The target is the transcription elongation factor GreA/GreB N-terminal domain-containing protein from Phycisphaerae.

Target sequence: MQSVTVILEHRDHTDLIKLLETRIRSERARAAAYKRLDDHSNAYFSKMEHERLVELKEAMVSGLQHLDDGNA

Starting nanobody, numbered sequentially along its chain: QVQLQESGGGLVQAGGSLRLSCAASGTILSDYVVGWYRQAPGKERELVAGIFPDGFTLYADSVKGRFTISRDNAKNTVYLQMNSLKPEDTAVYYCAVERYSAYSDGIEREYWGQGTQVTVSS

The predicted pose of the binder on its target:
């Protein structure tokens, strides 16, 4: 697994989290819709994408909290 | 206040066509997942077709090739074009507008129309 470090202004970080939340909602909605249609393969794929995006969001939020917790 | 107005239902002969409309006020439909559901007497409500903010669409296998969901953003309206109708398509059709939570497993916002009756005679 490769990692990348970037420096973001707080406003830009917040904007990216909002975009990610939109994508999270979309994948959850797709998973639910595919499940209602008994399309188990696409439901599973959308569920996995949803989980990956949630983990990414949690990592981005944790990075922001480290900046807020930085120096006292 | 979000309001959904369904229209376009009625009685039609098998093989005929109808176009259902779901017009919204108080929200912008292109920001939501909009679905058409149907419920026949004695059956559970089932998803028929959905349209997503990015334009992605999906359909139940029972209606693929016969039904088309679309959206007119200028009119804030979602349509269901129903062609080659069969008696088994007879049901009350509901428009649902949904936004899922980014924080939990639940639906953050959900609105339903009152339904429009579609009856297909043989």
């Amino acid at each position: 697994m490769q990692s990348v470090t970037v420096i973001l202004e707080h406003r830009d970080h917040t904007d990216l989290i909002k975009l990610l939340e939109t994508r999270i909602r979309s994948e959850r909605a797709r998973a639910a819709a595919y499940k209602r249609l008994d399309d188990h393969s696409n439901a599973y794929f959308s569920k996995m994408e949803h989980e990956r995006l949630v983990e990414l969001k949690e990592a981005m939020v944790s990075g922001l909290q480290h900046l807020d917790d930085g120096n006292a | 206040q979000v309001q959904l107005q369904e229209s376009g239902g009625g009685l039609v002969q098998a093989g005929g066509s109808l176009r259902l409309s779901c017009a919204a006020s108080g929200t912008i439909l292109s920001d939501y997942v909009v679905g058409w559901y149907r419920q026949a007497p004695g059956k559970e409500r089932e998803l028929v077709a959905g349209i997503f903010p990015d334009g992605f669409t999906l359909y139940a296998d029972s209606v693929k090739g016969r039904f088309t969901i679309s959206r007119d953003n200028a009119k804030n309206t979602v349509y269901l074009q129903m062609n080659s109708l069969k008696p088994e398509d007879t049901a009350v059709y509901y428009c649902a507008v949904e936004r899922y939570s980014a924080y939990s497993d639940g639906i953050e916002r959900e609105y339903w129309g009152q339904g429009t009756q579609v009856t297909v005679s043989s």

All structures and effects on binding described here come from computed models of the complex, not from measurement.

## Mutant 1

The binder receives two substitutions: Leu29 to Ser in CDR1, where the leucine has no stable target contact, and Ala102 to Val in CDR3, where the alanine rests against target Glu21. This mutant is predicted to bind more strongly than the starting design and becomes the running best.

Ser29 makes no contact either, while Val102 reaches target Glu21, Ile24 and Arg25 and hydrogen-bonds through its backbone to His50. The branched side chain may cover more of the helix, but neither substitution can be credited from this pair alone.

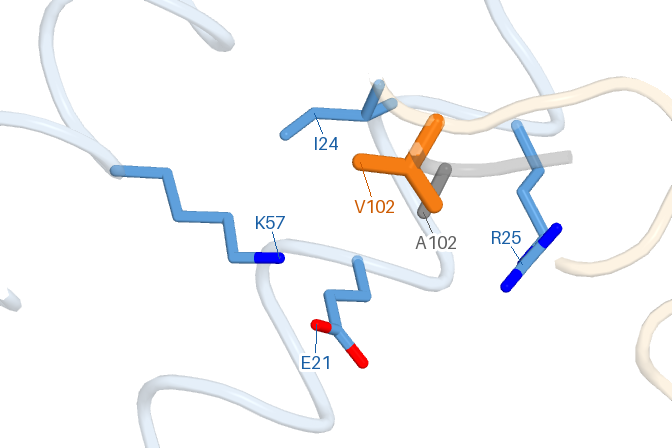
Ala102 to Val beside target Glu21, Ile24, Arg25 and Lys57, with the old side chain gray, the new one orange and target residues blue. Here and below, any dashes link polar atoms that lie close in one sampled model; a bond that most other predictions lack is treated as absent in the text.

## Mutant 2

Binder Val102 to Ala reverses one of those substitutions, trimming the side chain that meets target Glu21, Ile24 and Arg25. Predicted binding remains comparable, and the running best keeps its valine.

Alanine still touches Glu21 and Arg25, loses Ile24, and shifts its backbone hydrogen bond from target His50 to Lys57. Either small residue seems adequate, so the valine's extra reach does not by itself explain the earlier gain.

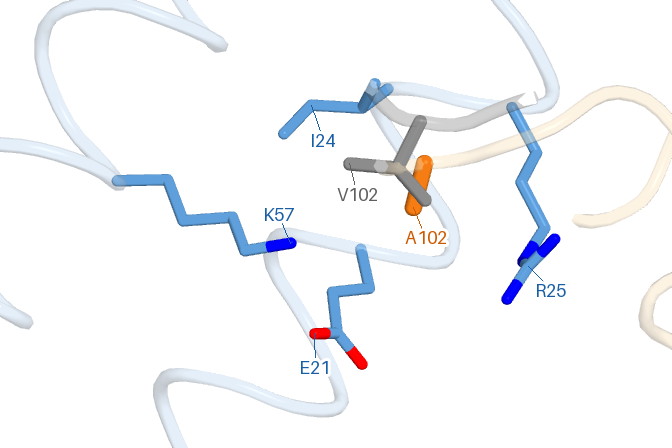
Val102 to Ala beside target Glu21, Ile24, Arg25 and Lys57.

## Mutant 3

Binder Pro53 to Ile alters a CDR2 residue lying against target Ser26, and Ser104 to Gly alters a CDR3 residue whose backbone hydrogen-bonds to target Arg28. With both present, modelled binding appears unaffected, and neither is kept.

Ile53 has no lasting contact, while Gly104 preserves the hydrogen bond, as a backbone interaction needs no side chain. The proline's contact looks dispensable.

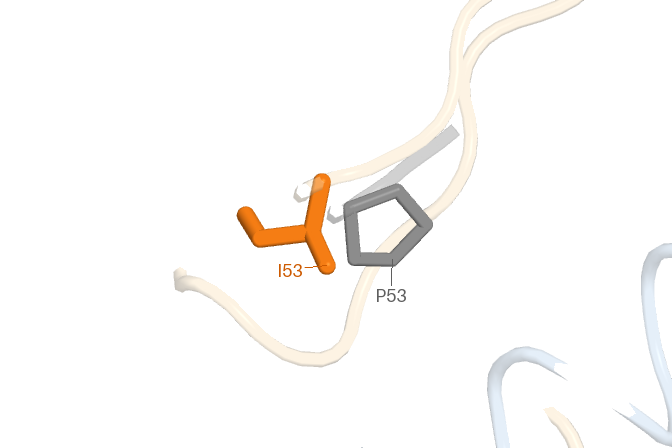
Pro53 to Ile, with the old binder laid onto the new pose and no target residue near enough to draw.

## Mutant 4

Binder Phe52 to His replaces a CDR2 ring that lies across target Ala29, Arg30 and Ala33. The substitution is predicted to impair binding and is dropped.

Histidine holds on to Ala29 and Arg30 but misses Ala33. Two alanines and the hydrocarbon stem of an arginine offer a largely nonpolar surface, which a smaller, more polar ring probably covers less well.

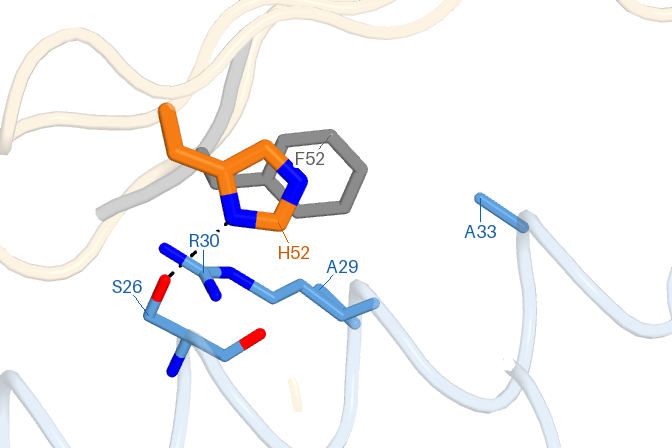
Phe52 to His beside target Ser26, Ala29, Arg30 and Ala33.

## Mutant 5

Binder Pro53 to Gly removes the ring next to target Ser26. Tyr103 to Phe, in CDR3, takes the hydroxyl from a residue that contacts target Val54 and Lys57 and hydrogen-bonds to the latter. The pair is predicted to be neutral relative to the running best, which stands.

Gly53 loses its contact, Phe103 only grazes Lys57, and binder Val102 lets go of target Ile24 and His50. These contacts are probably peripheral, since they can go at no clear cost.

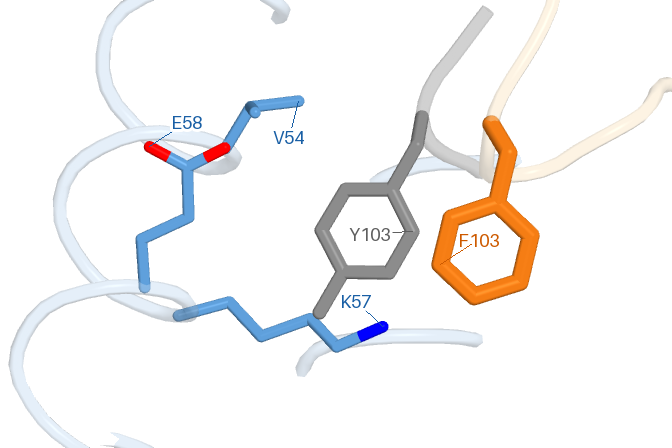
Tyr103 to Phe beside target Val54, Lys57 and Glu58.

## Mutant 6

Binder Phe52 to Asp puts a short acid in place of the ring covering target Ala29, Arg30 and Ala33. Predicted affinity falls far below that of the running best, and the mutant is discarded.

The model finds no reliable placement for the binder, so new contacts cannot be read. Although Arg30 is nearby, a carboxylate would probably be costly to bury against the alanines and would leave much of the patch bare.

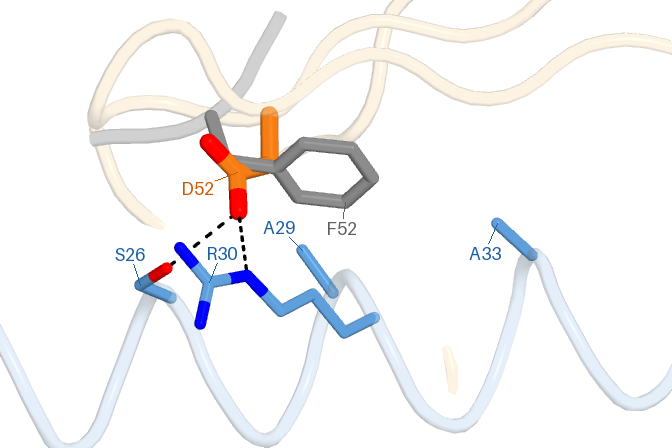
Phe52 to Asp beside target Ser26, Ala29, Arg30 and Ala33.

## Mutant 7

Binder Arg99 to Ser changes a CDR3 residue that presses against target Arg25, bringing two positive charges together. The mutant is predicted to bind about as well as the running best and is not adopted.

Ser99 has no stable contact, and the salt bridge from binder Glu108 to target Arg25 disappears too. Relief from repulsion may be offset by these losses.

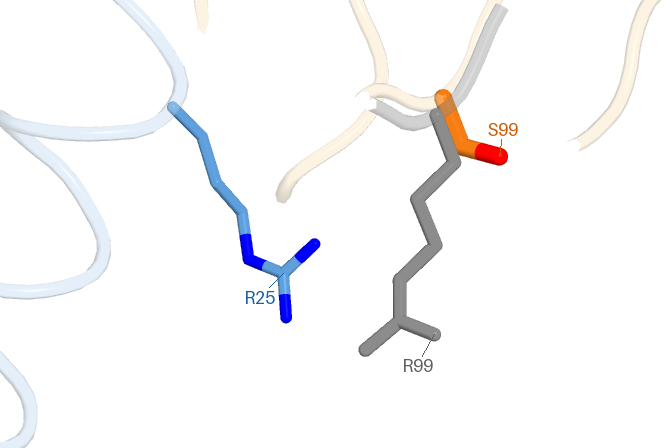
Arg99 to Ser beside target Arg25.

## Mutant 8

Binder Phe52 to Asn places a neutral amide at the position facing target Ala29, Arg30 and Ala33. Predicted binding deteriorates sharply, so phenylalanine stays.

Again no dependable pose emerges. Asparagine resembles aspartate without the charge, so the shared problem is probably the loss of a broad nonpolar ring. The milder penalty for histidine fits that reading.

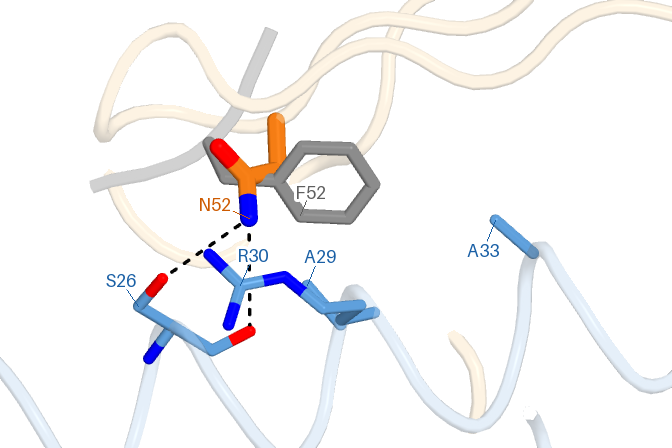
Phe52 to Asn beside target Ser26, Ala29, Arg30 and Ala33.

## Mutant 9

Binder Arg109 to Glu reverses the charge of a CDR3 residue with no stable target contact. In the model, binding appears enhanced, and this mutant becomes the running best.

The contacts do not explain the gain. Glu109 also stays clear of the target, while binder Tyr100 loses target Ala32 and binder Val102 loses Ile24 and His50. One possibility is that a more negative binder suits this arginine-rich target face at longer range.

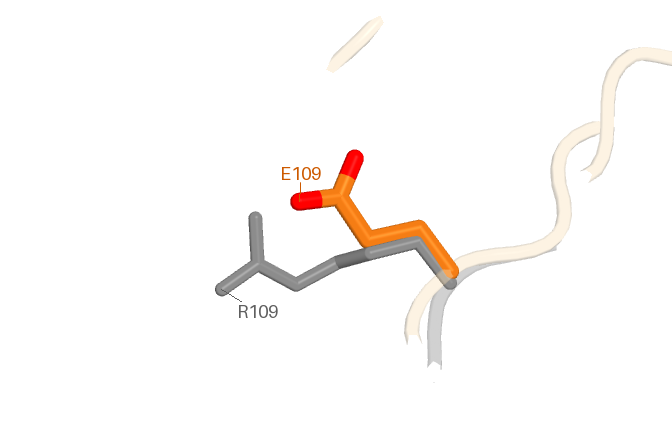
Arg109 to Glu, with no target residue near enough to draw.

## Mutant 10

Binder Leu58 to Gly strips a CDR2 side chain from target Ala33 and Tyr34. Tyr100 to Asn shrinks a CDR3 residue that lies over target Arg28 and Ala29 and hydrogen-bonds through its backbone to Arg25. Together they are predicted to impair binding severely, and neither is kept.

The binder can no longer be placed with confidence. Losing nonpolar cover at two places along the helix is a plausible cause, but the damage cannot be apportioned.

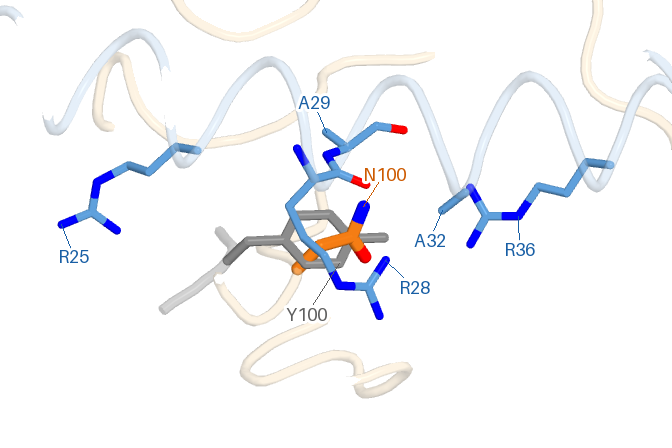
Tyr100 to Asn, with the mutant laid onto the earlier design's pose, beside target Arg25, Arg28, Ala29, Ala32 and Arg36.

## Mutant 11

Binder Leu58 to Trp enlarges the side chain that sits against target Ala33 and Tyr34. The substitution is predicted to be highly detrimental relative to the running best, so leucine remains.

No trustworthy pose results. Tryptophan is hydrophobic too, so the likely trouble is shape: its rigid double ring may not fit where leucine does.

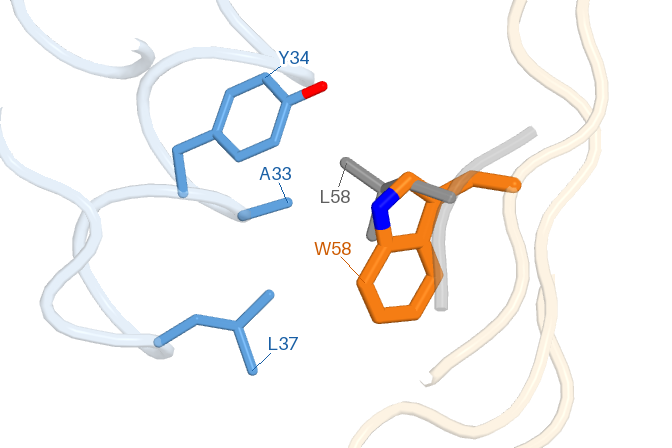
Leu58 to Trp beside target Ala33, Tyr34 and Leu37.

## Mutant 12

Binder Ser101 to Ile changes a CDR3 residue that only brushes target Arg25. Computed affinity drops below that of the running best, and the substitution is set aside.

Ile101 merely skims target Arg28. Binder Tyr100 gains target Ala32 and a hydrogen bond to Arg36, while binder Val102 trades Glu21 for Ile24. These changes do not clearly explain the decline, though a bulky branched residue may disturb the loop while burying little of its own surface.

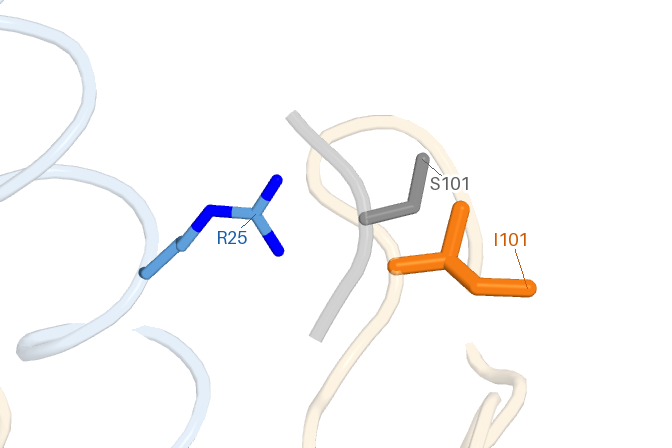
Ser101 to Ile beside target Arg25.

## Mutant 13

Binder Phe56 to Gly deletes a CDR2 ring that leans on target Arg30 and Tyr34. This mutant is predicted to bind far more strongly than the running best and takes its place.

Gly56 hardly reaches Arg30, but binder Phe52 now also meets target Ser26, and binder Val102 regains Ile24. Glycine may let the CDR2 turn relax and seat the binder better. A side chain that touches the target is not necessarily helping.

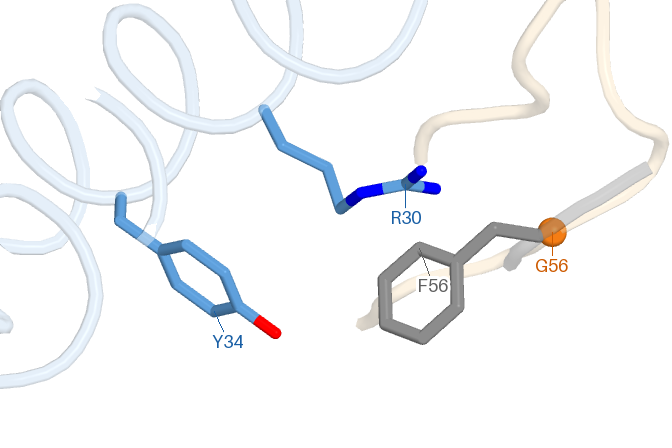
Phe56 to Gly beside target Arg30 and Tyr34.

## Mutant 14

In CDR3, binder Glu98 to Gly removes the acid that forms a salt bridge with target Arg36. Tyr100 to Ile replaces the ring over target Arg28 and Ala29, at a residue whose backbone bonds to Arg25. Predicted binding deteriorates greatly, and both are rejected.

The pose shifts, leaving Gly98 without a partner and Ile100 against Arg25 and Ala29. Binder Val33 loses target Ala29, and the framework residues Tyr37 and Leu47 no longer lie against target Arg36. The salt bridge, the ring or both probably hold the binder in register.

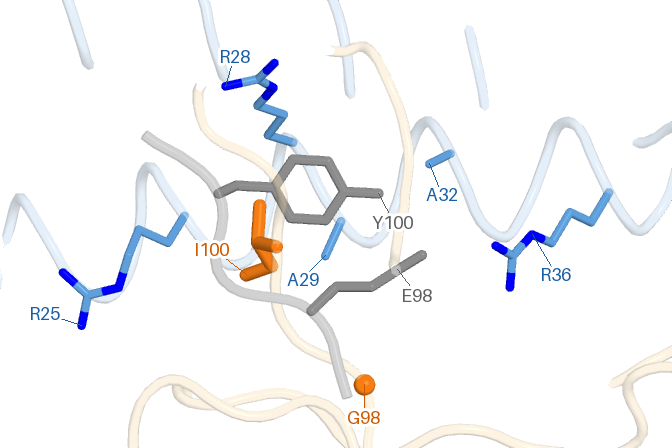
Tyr100 to Ile and Glu98 to Gly beside target Arg25, Arg28, Ala29, Ala32 and Arg36.

## Mutant 15

Binder Leu58 to Val shortens the side chain touching target Ala33 and Tyr34. Modelled binding appears unaffected, and the running best retains leucine.

Valine keeps Tyr34 and gives up Ala33. Set beside the tryptophan result, this suggests a site that accepts modest aliphatic side chains but has little room for bulk.

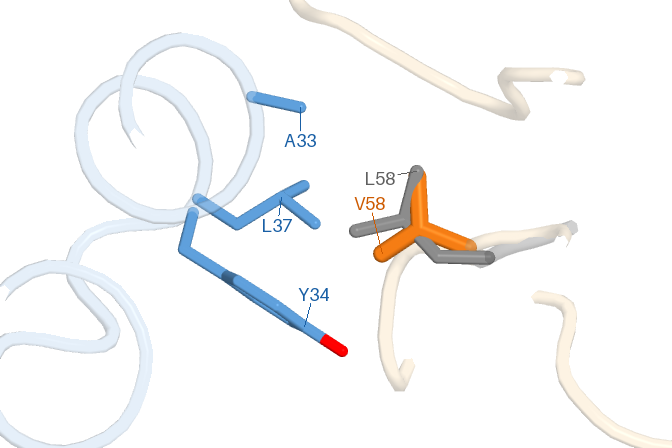
Leu58 to Val beside target Ala33, Tyr34 and Leu37.

## Mutant 16

Binder Phe52 to Tyr adds a hydroxyl to the ring now spanning target Ser26, Ala29, Arg30 and Ala33. It comes with Ser104 to Gly, at a residue in faint contact with target His50. The pair is predicted to impair binding and is not carried forward.

Tyr52 keeps only Ala29 and Arg30, while Gly104 grazes target Arg28 and His50. Binder Tyr37 and Leu47 lose their packing against target Arg36, although Tyr100 gains a hydrogen bond to it. Gly104 was tolerated in mutant 3, so an ill-fitting hydroxyl is the likelier cause, but it is not isolated here.

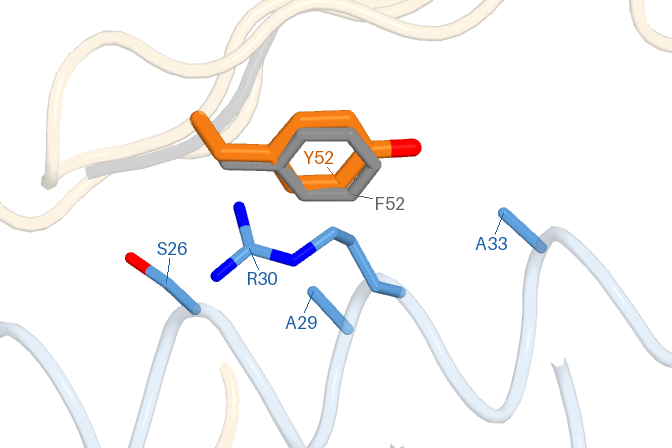
Phe52 to Tyr beside target Ser26, Ala29, Arg30 and Ala33.

## Mutant 17

Binder Asp54 to Pro replaces a CDR2 acid that sits near target Glu27, forms a salt bridge with Arg30 and hydrogen-bonds through its backbone to Ser26. Gly56 to Arg adds a long side chain where glycine scarcely touches Arg30. The combination is predicted to be strongly detrimental, and the running best is unchanged.

Pro54 makes no stable contact. Arg56 pairs with target Glu27 but brings its positive charge close to Arg23 and Arg30. The lost salt bridge, the repulsion and a stiffer, more crowded turn could each contribute.

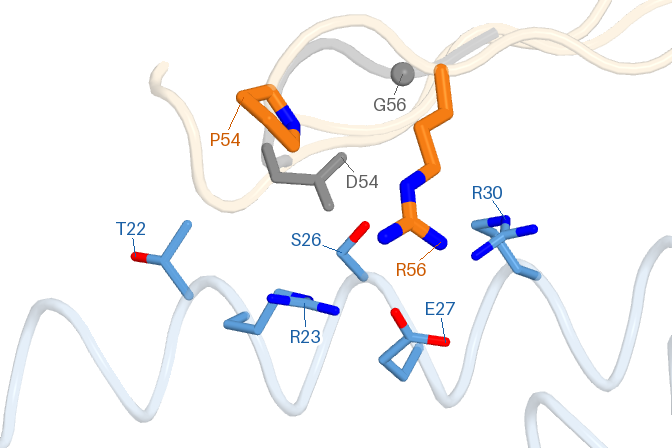
Asp54 to Pro and Gly56 to Arg beside target Thr22, Arg23, Ser26, Glu27 and Arg30.

## Mutant 18

Binder Ile107 to Val trims a CDR3 residue with no stable target contact. Predicted affinity stays about level with the running best, and the substitution is not kept.

Val107 likewise stays off the target, and binder Phe52 loses its contact with target Ser26. A conservative change outside the interface seems to matter little.

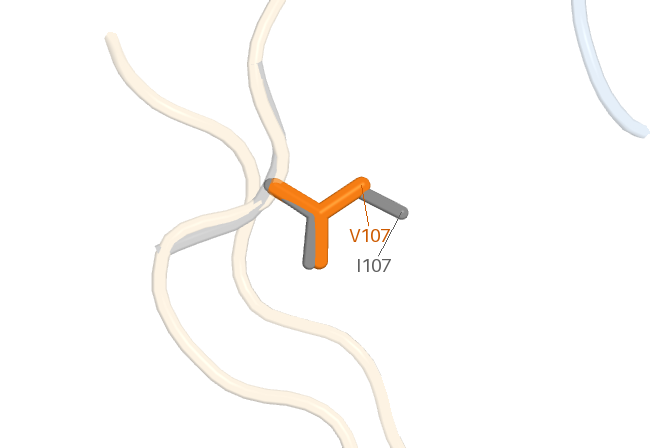
Ile107 to Val, with no target residue near enough to draw.

## What this target wants from a binder

The best design overall is mutant 13, which carries Leu29 to Ser, Phe56 to Gly, Ala102 to Val and Arg109 to Glu. Its interface is modelled with confidence, and it is predicted to bind far better than the starting design.

Final sequence: QVQLQESGGGLVQAGGSLRLSCAASGTISSDYVVGWYRQAPGKERELVAGIFPDGGTLYADSVKGRFTISRDNAKNTVYLQMNSLKPEDTAVYYCAVERYSVYSDGIEEEYWGQGTQVTVSS

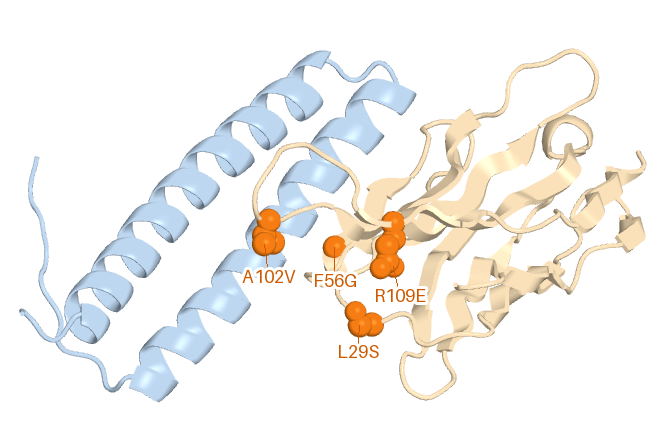
The whole final complex, with the target pale blue, the binder pale orange and the side chains that differ from the start as orange spheres.

The predictions favor a binder that covers the target helix from Glu21 to Leu37 with well-fitted nonpolar side chains. The clearest requirement is phenylalanine at binder position 52, over target Ala29, Arg30 and Ala33. Position 58 suits leucine or valine against target Tyr34, and position 56 does best as glycine. Binder Tyr100 covers target Arg28 and Ala29, and framework Tyr37 and Leu47 meet target Arg36, though none of these three is tested alone.

The models also favor acids facing the target's arginines: binder Asp54 with Arg30, Glu98 with Arg36 and Glu108 with Arg25. Their individual worth is unresolved, whereas Glu109 improves predicted binding without direct contact. Binder positions 53, 99, 102, 103, 104 and 107 appear to tolerate some change.

The predictions argue against polar replacements at binder position 52, tryptophan at 58, isoleucine at 101 and large side chains at 56. They also discourage giving up Tyr100 together with Leu58 or Glu98, or trading Asp54 for proline while adding an arginine to the same turn.